An arginine, long-reaching and positively charged, sits on a helix at the binding site of the target, a DUF1652 domain-containing protein from an unclassified Pseudomonas. Around it lie helical surfaces rich in aliphatic side chains and a loop bearing a leucine and a proline. The binder is a nanobody (VHH), and residues are numbered sequentially along each chain. All structures and effects described here come from a computational model and, however plausible, have not been checked by experiment.

Target sequence: MFLSALELRNIIESSFLPKRCQCSLSPDLKMTVKVFAEDGTDTLDLLRTDIDAQHLNSCREIHELIAGLRSDLYHHHGENEHHEVLGKAL

Starting nanobody: QVQLVQSGGGLVQAGGSLRLSCAASVRTFSIPNMGWYRQAPGKQRELVADIFLGGVTLYADSGKGRFTISRDNAKNTVYLQMNRLKPEDTAVYYCHAGARGGGVVDAWGQGTQVTVSS

In silico complex, binder last:
Amino acid sequence: MFLSALELRNIIESSFLPKRCQCSLSPDLKMTVKVFAEDGTDTLDLLRTDIDAQHLNSCREIHELIAGLRSDLYHHHGENEHHEVLGKAL
Amino acid sequence: QVQLVQSGGGLVQAGGSLRLSCAASVRTFSIPNMGWYRQAPGKQRELVADIFLGGVTLYADSGKGRFTISRDNAKNTVYLQMNRLKPEDTAVYYCHAGARGGGVVDAWGQGTQVTVSS
Repeated sequence: MFLSALELRNIIESSFLPKRCQCSLSPDLKMTVKVFAEDGTDTLDLLRTDIDAQHLNSCREIHELIAGLRSDLYHHHGENEHHEVLGKAL
Repeated sequence: QVQLVQSGGGLVQAGGSLRLSCAASVRTFSIPNMGWYRQAPGKQRELVADIFLGGVTLYADSGKGRFTISRDNAKNTVYLQMNRLKPEDTAVYYCHAGARGGGVVDAWGQGTQVTVSS
């Protein structure tokens, strides 16, 4: 791995501040990222599992992971708030 | 919306040094990461360096050991010190700020030309 497990967790968890984020790494180098809502509950705004940390071997790969996680967070929120008023077009 | 204003850059001989600066319009410590990208003619924009709010830095291999990123949180400013410059470092350098948690829009600076003559 390009980074230590501690360094990777610190980067991932700091990437979502002020939202609380929990990043865990299993012994087989599978990563789970939880990003929590800011509403004081344990509601998740994002959950990604089975991220293959073994293949994070460059600065580019780390940055692409972070960008992907942020994009997933945005699309998850957008989809939830974009409940379509479409009914009539049918 | 974060505005990023870059300064620094220019023409330098190989082996020389330059320092790039980028100031963010917001006075907040919640910008999760700030960094620098570059784009040479005919090439894709590539990451150069990134610094996270927690202080961890990432460097691309091309500038590792020669470039240093730093952040002044009081000024919302990020710096890139570039030493032992090579002609291959010639590019337009762009400042970047990541969207704060749950935000939707990354911010980009206007770009500054760095030209390293041999």

In the starting model, the binder's CDR2 residues F52, V56 and L58 gather around target I11, while L53 and the backbone of G101 meet target L17. Binder Y37 and D50 hydrogen-bond to target H63, and binder N33 to the arginine, R70. Each variant is compared with the parent, the best design up to that point.

The first variant, P32N in CDR1, scores below the parent. Binder P32 rests against target S15, whereas the asparagine variant cannot be placed reliably on the target. Proline restricts the backbone, so its loss may loosen the loop.

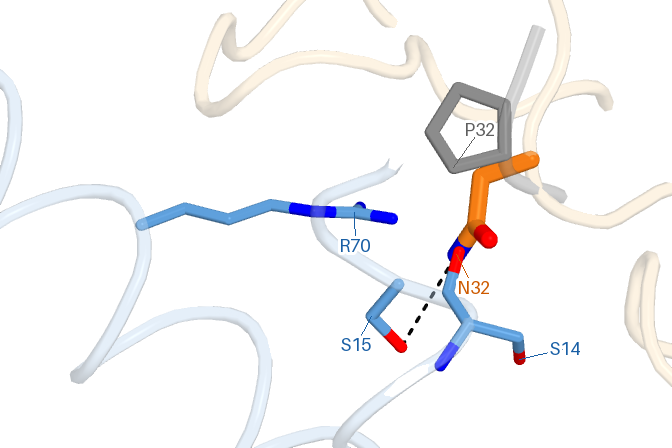
P32N near target S14, S15 and R70, with the old side chain in gray, the new one in orange and target residues in blue. These views use one predicted model apiece and draw its polar contacts as dashes; a bond that most other predictions lack is treated as absent in the text.

V104E, in CDR3, is predicted to be harmless. The valine lies against target Y74 and the glutamate only grazes it, which suggests that this contact contributes little in the starting design. The substitution is not retained.

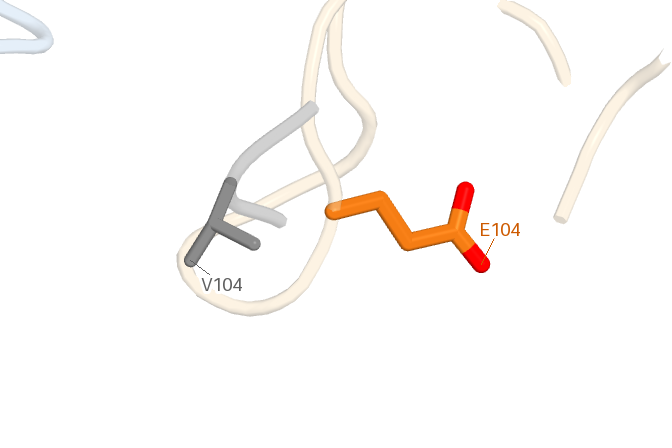
V104E, with the old binder laid onto the new pose and no target residue close enough to be drawn.

With L53S in CDR2, the modelled interface deteriorates sharply. The leucine covers target L17, and with serine no dependable pose emerges. A small hydroxyl side chain is probably a poor replacement for hydrophobic contact with this loop.

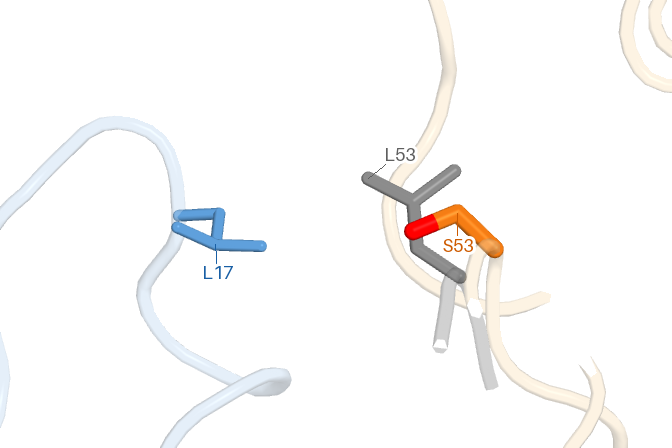
L53S beside target L17, with the variant laid onto the earlier design's pose.

Together, S30P and P32V in CDR1 are predicted to impair binding severely. In the parent, S30 only brushes target L17 and P32 meets target S15; the variant's position is uncertain. Moving the proline could reshape the loop, although neither substitution can be blamed individually.

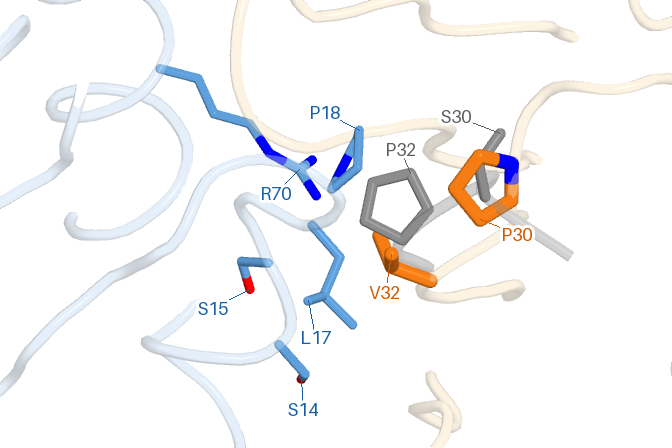
S30P and P32V with target S14, S15, L17, P18 and R70.

N33F in CDR1, combined with L58G in CDR2, scores far below the parent. Phenylalanine cannot reproduce the hydrogen bond from N33 to target R70, and glycine has no side chain to put where L58 lies among target L3, I11, C59 and I62. The model finds no settled arrangement, and either loss could be responsible.

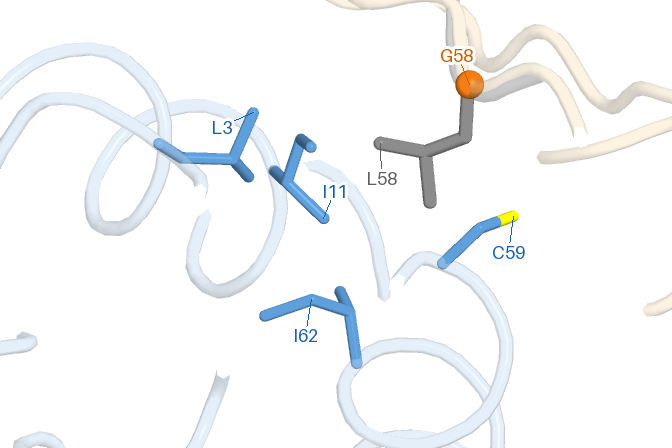
L58G with target L3, I11, C59 and I62, the variant laid onto the earlier design's pose.

When S30I in CDR1 is paired with V104P in CDR3, predicted affinity increases greatly. Where serine hardly reached target L17, isoleucine lies against both L17 and P18, and the new proline preserves the contact with target Y74. Target R70 also changes partners, giving up binder N33 for a hydrogen bond to the G103 backbone and a salt bridge with D106. Added hydrophobic contact and a stiffer CDR3 are both plausible causes, and their shares cannot be separated. This variant becomes the parent.

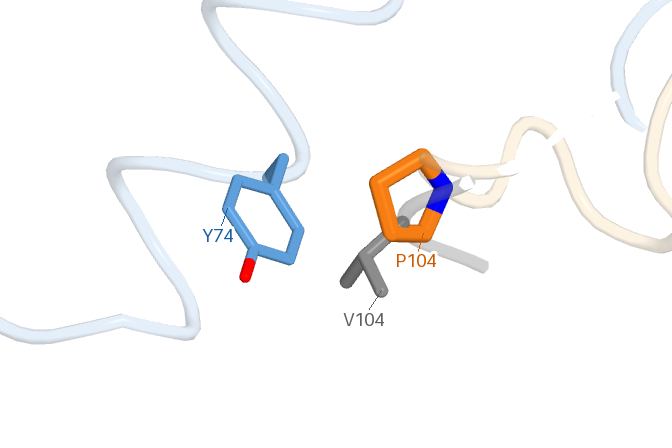
V104P beside target Y74.

G98Y, in CDR3, is predicted to be very harmful. The glycine has no persistent target contact, while tyrosine hydrogen-bonds to target H63 and presses against H63 and R70. Meanwhile, binder I30 separates from target L17 and P18, and binder P32 from S15. The bulky ring appears to make its contacts at the expense of CDR1.

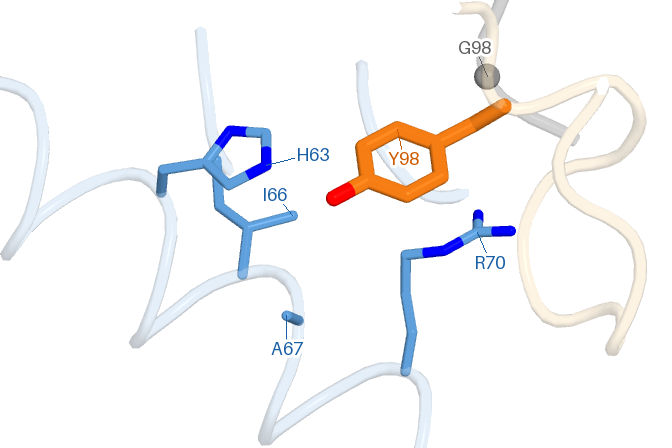
G98Y with target H63, I66, A67 and R70.

The pair L53I and G101D, in CDR2 and CDR3, scores well below the parent, by a large margin. Isoleucine still touches target L17, and aspartate keeps the backbone hydrogen bond that G101 makes to the same residue. The new side chain at 101 reaches target P18 and K19 but brings its negative charge close to E38. The I30 contact with target P18 and the G103 bond to target R70 also disappear. Charge repulsion is a reasonable suspect, though the branched isoleucine may contribute.

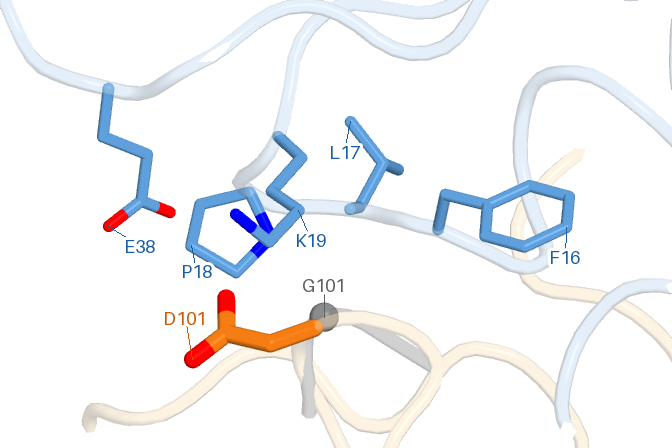
G101D with target F16, L17, P18, K19 and E38.

Predicted affinity decreases steeply with F52T in CDR2 and G101E in CDR3. The parent's F52 spans target I11 and I66, and G101 bonds to the backbone of target L17, but the variant has no trustworthy pose. Threonine is probably too short to bridge the isoleucines, and glutamate again puts an acid in the neighbourhood of E38; the two effects are confounded.

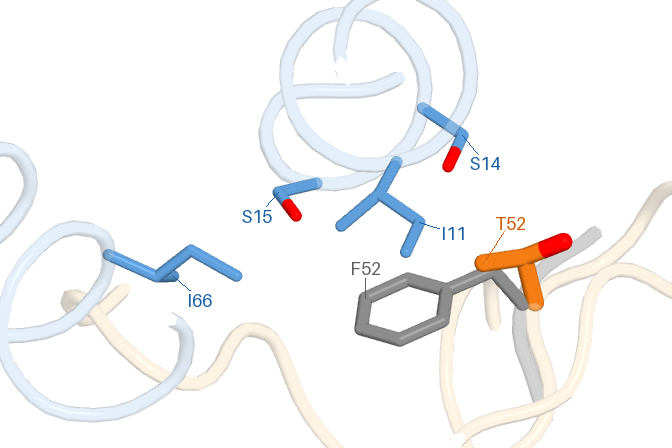
F52T with target I11, S14, S15 and I66, the variant laid onto the earlier design's pose.

Y59S, in the binder's CDR2, leaves the modelled interface essentially unchanged. Tyrosine and serine alike merely skim target C59, so this position seems peripheral. The parent keeps its tyrosine.

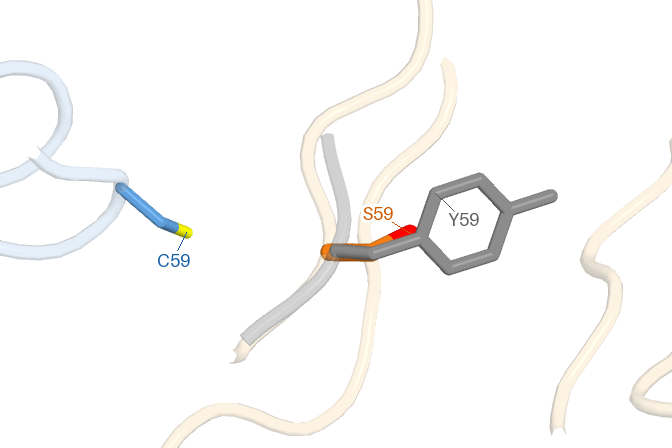
Binder substitution Y59S near target C59.

L53F is predicted to improve binding. Like leucine, phenylalanine lies against target L17, and its neighbour F52 now reaches target S14, although binder I30 no longer meets P18. Taken with the serine variant, this suggests that position 53 benefits from a broad hydrophobic surface. The phenylalanine joins I30 and P104 in the new parent.

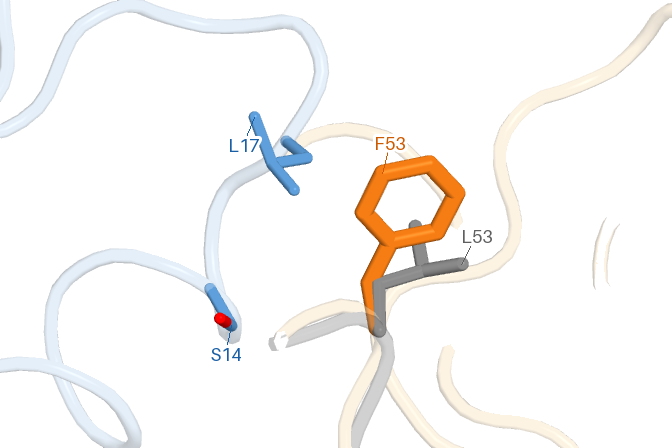
L53F with target S14 and L17.

On this parent, G98Y scores lower. Where glycine makes no lasting contact, the ring now lies among target S15, H63, I66 and R70, while binder F52 loses S14. Again the tyrosine seems to disturb an existing fit, and its extra contacts do not compensate.

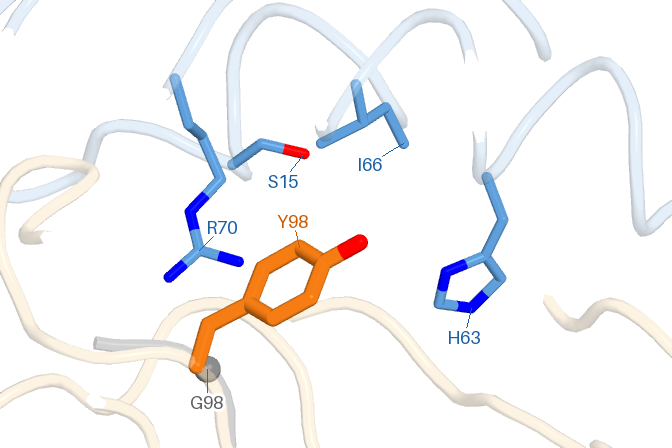
G98Y with target S15, H63, I66 and R70.

The modelled interface deteriorates greatly with L58P. In this parent the leucine nestles among target L3, I11 and I62, and with proline the model cannot settle on a complex. Proline has less reach and no backbone NH, so it may both vacate this patch and distort the binder's strand.

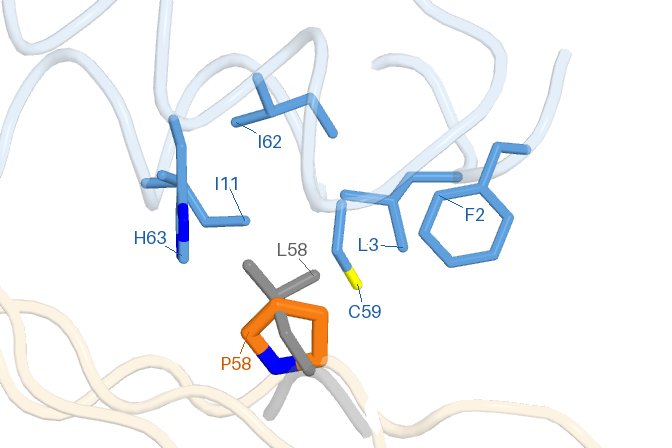
L58P with target F2, L3, I11, C59, I62 and H63.

Combining P32N with R100M, in CDR3, is predicted to impair binding heavily. The asparagine retains the proline's contact with target S15 and adds hydrogen bonds to the backbone of S14 and L17. Binder R100, however, lies against target P18 and forms a salt bridge with E38, whereas the uncharged methionine finds no stable partner. Binder N33 regains target R70, but the G101 and G103 backbone bonds and the F52 contact with S14 are lost. The new polar contacts apparently cannot offset the loosening of CDR3.

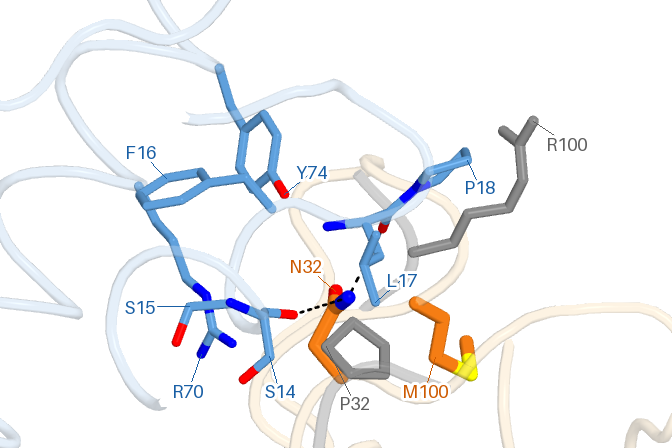
P32N and R100M with target S14, S15, F16, L17, P18, R70 and Y74.

G98Y together with R100M also scores far below the parent. The tyrosine gains a contact with target I66. Methionine abandons the arginine's place at target P18 and E38 and moves among S15, F16, I66 and R70, making backbone hydrogen bonds with S15 and Y74. Binder N33 picks up target S15 and binder F53 picks up S14, but I30 loses L17, F52 loses S14, and D50 no longer presses against H63. The rearranged interface seems to fit less well, though the cost cannot be divided between the substitutions.

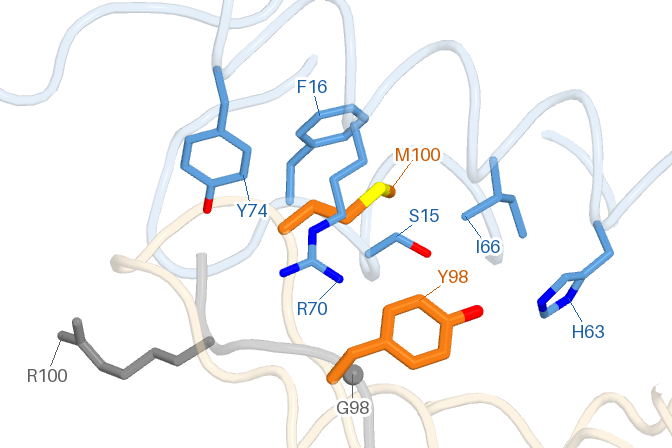
G98Y and R100M with target S15, F16, H63, I66, R70 and Y74, the old binder laid onto the new pose.

With P32N and G98Y together, predicted affinity decreases. Asparagine again keeps target S15 and bonds to the backbone of S14 and L17, while tyrosine leans on R70, which glycine did not steadily touch. Binder I30 regains target P18 and binder L58 regains C59, but F52 leaves S14. Target R70 returns to binder N33 and releases both G103 and D106, an exchange that may account for the decline.

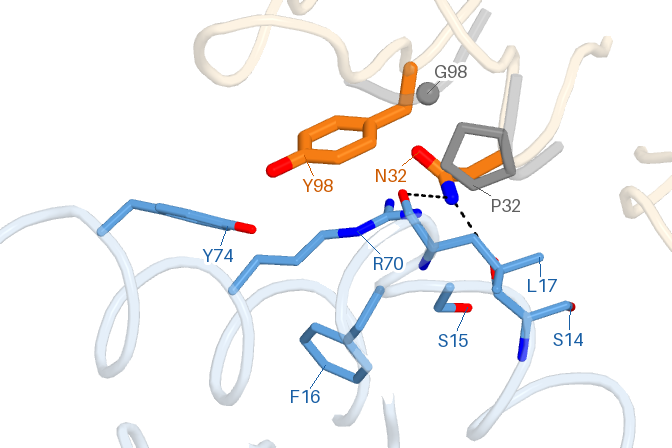
P32N and G98Y with target S14, S15, F16, L17, R70 and Y74.

P32N alone is predicted to be very harmful to this parent. The proline's contact with target S15 gives way to an ill-defined pose, again consistent with a role in shaping CDR1. The contacts do not explain why the penalty is smaller when G98Y is also present.

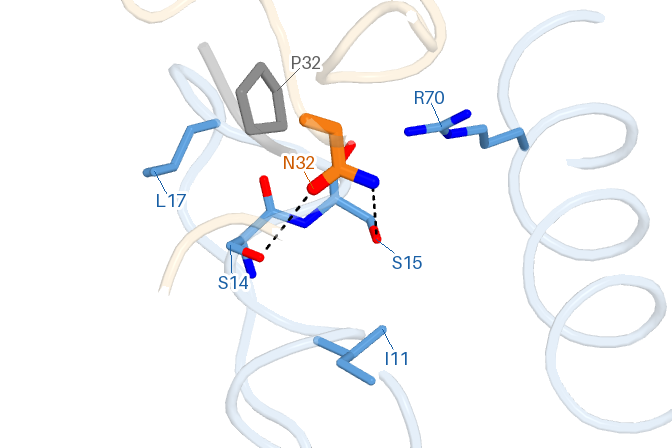
P32N with target I11, S14, S15, L17 and R70.

The best design overall carries S30I, L53F and V104P. It scores far above the starting nanobody, and its interface is modelled with confidence.

Final nanobody: QVQLVQSGGGLVQAGGSLRLSCAASVRTFIIPNMGWYRQAPGKQRELVADIFFGGVTLYADSGKGRFTISRDNAKNTVYLQMNRLKPEDTAVYYCHAGARGGGPVDAWGQGTQVTVSS

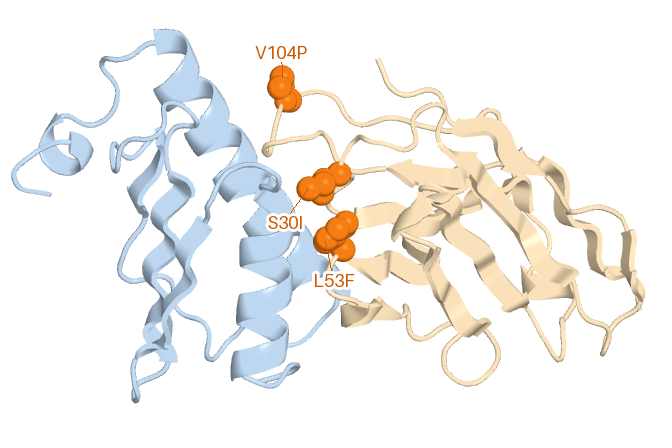
The final complex, with the target in pale blue, the binder in pale orange and the side chains that differ from the start as orange spheres.

The predictions favor a binder that covers two hydrophobic regions of this target. On the helical face, aromatic F52 spans target I11, S14 and I66, aliphatic V56 and L58 flank I11, and framework L47 meets C59 and H63. At the loop, target L17 is covered by binder I30 and a large nonpolar residue at 53, where phenylalanine does best among those tried. Polar partners complete the interface: binder D50 for target H63, R100 for E38, the G101 backbone for L17, and D106 with the G103 backbone for R70. Proline is preferred at 32 and suits 104, beside target Y74, although its own contribution there is not isolated. Binder position 59 tolerates a smaller residue.

The predictions disfavor serine at 53, proline at 58, asparagine at 32 and tyrosine at 98, where glycine is better left in place. On the weaker evidence of paired substitutions, they also argue against shrinking F52 or L58, placing an acid at 101, or removing the positive charge at 100. New contacts that displace established ones around L17 and R70 are generally not predicted to repay their cost.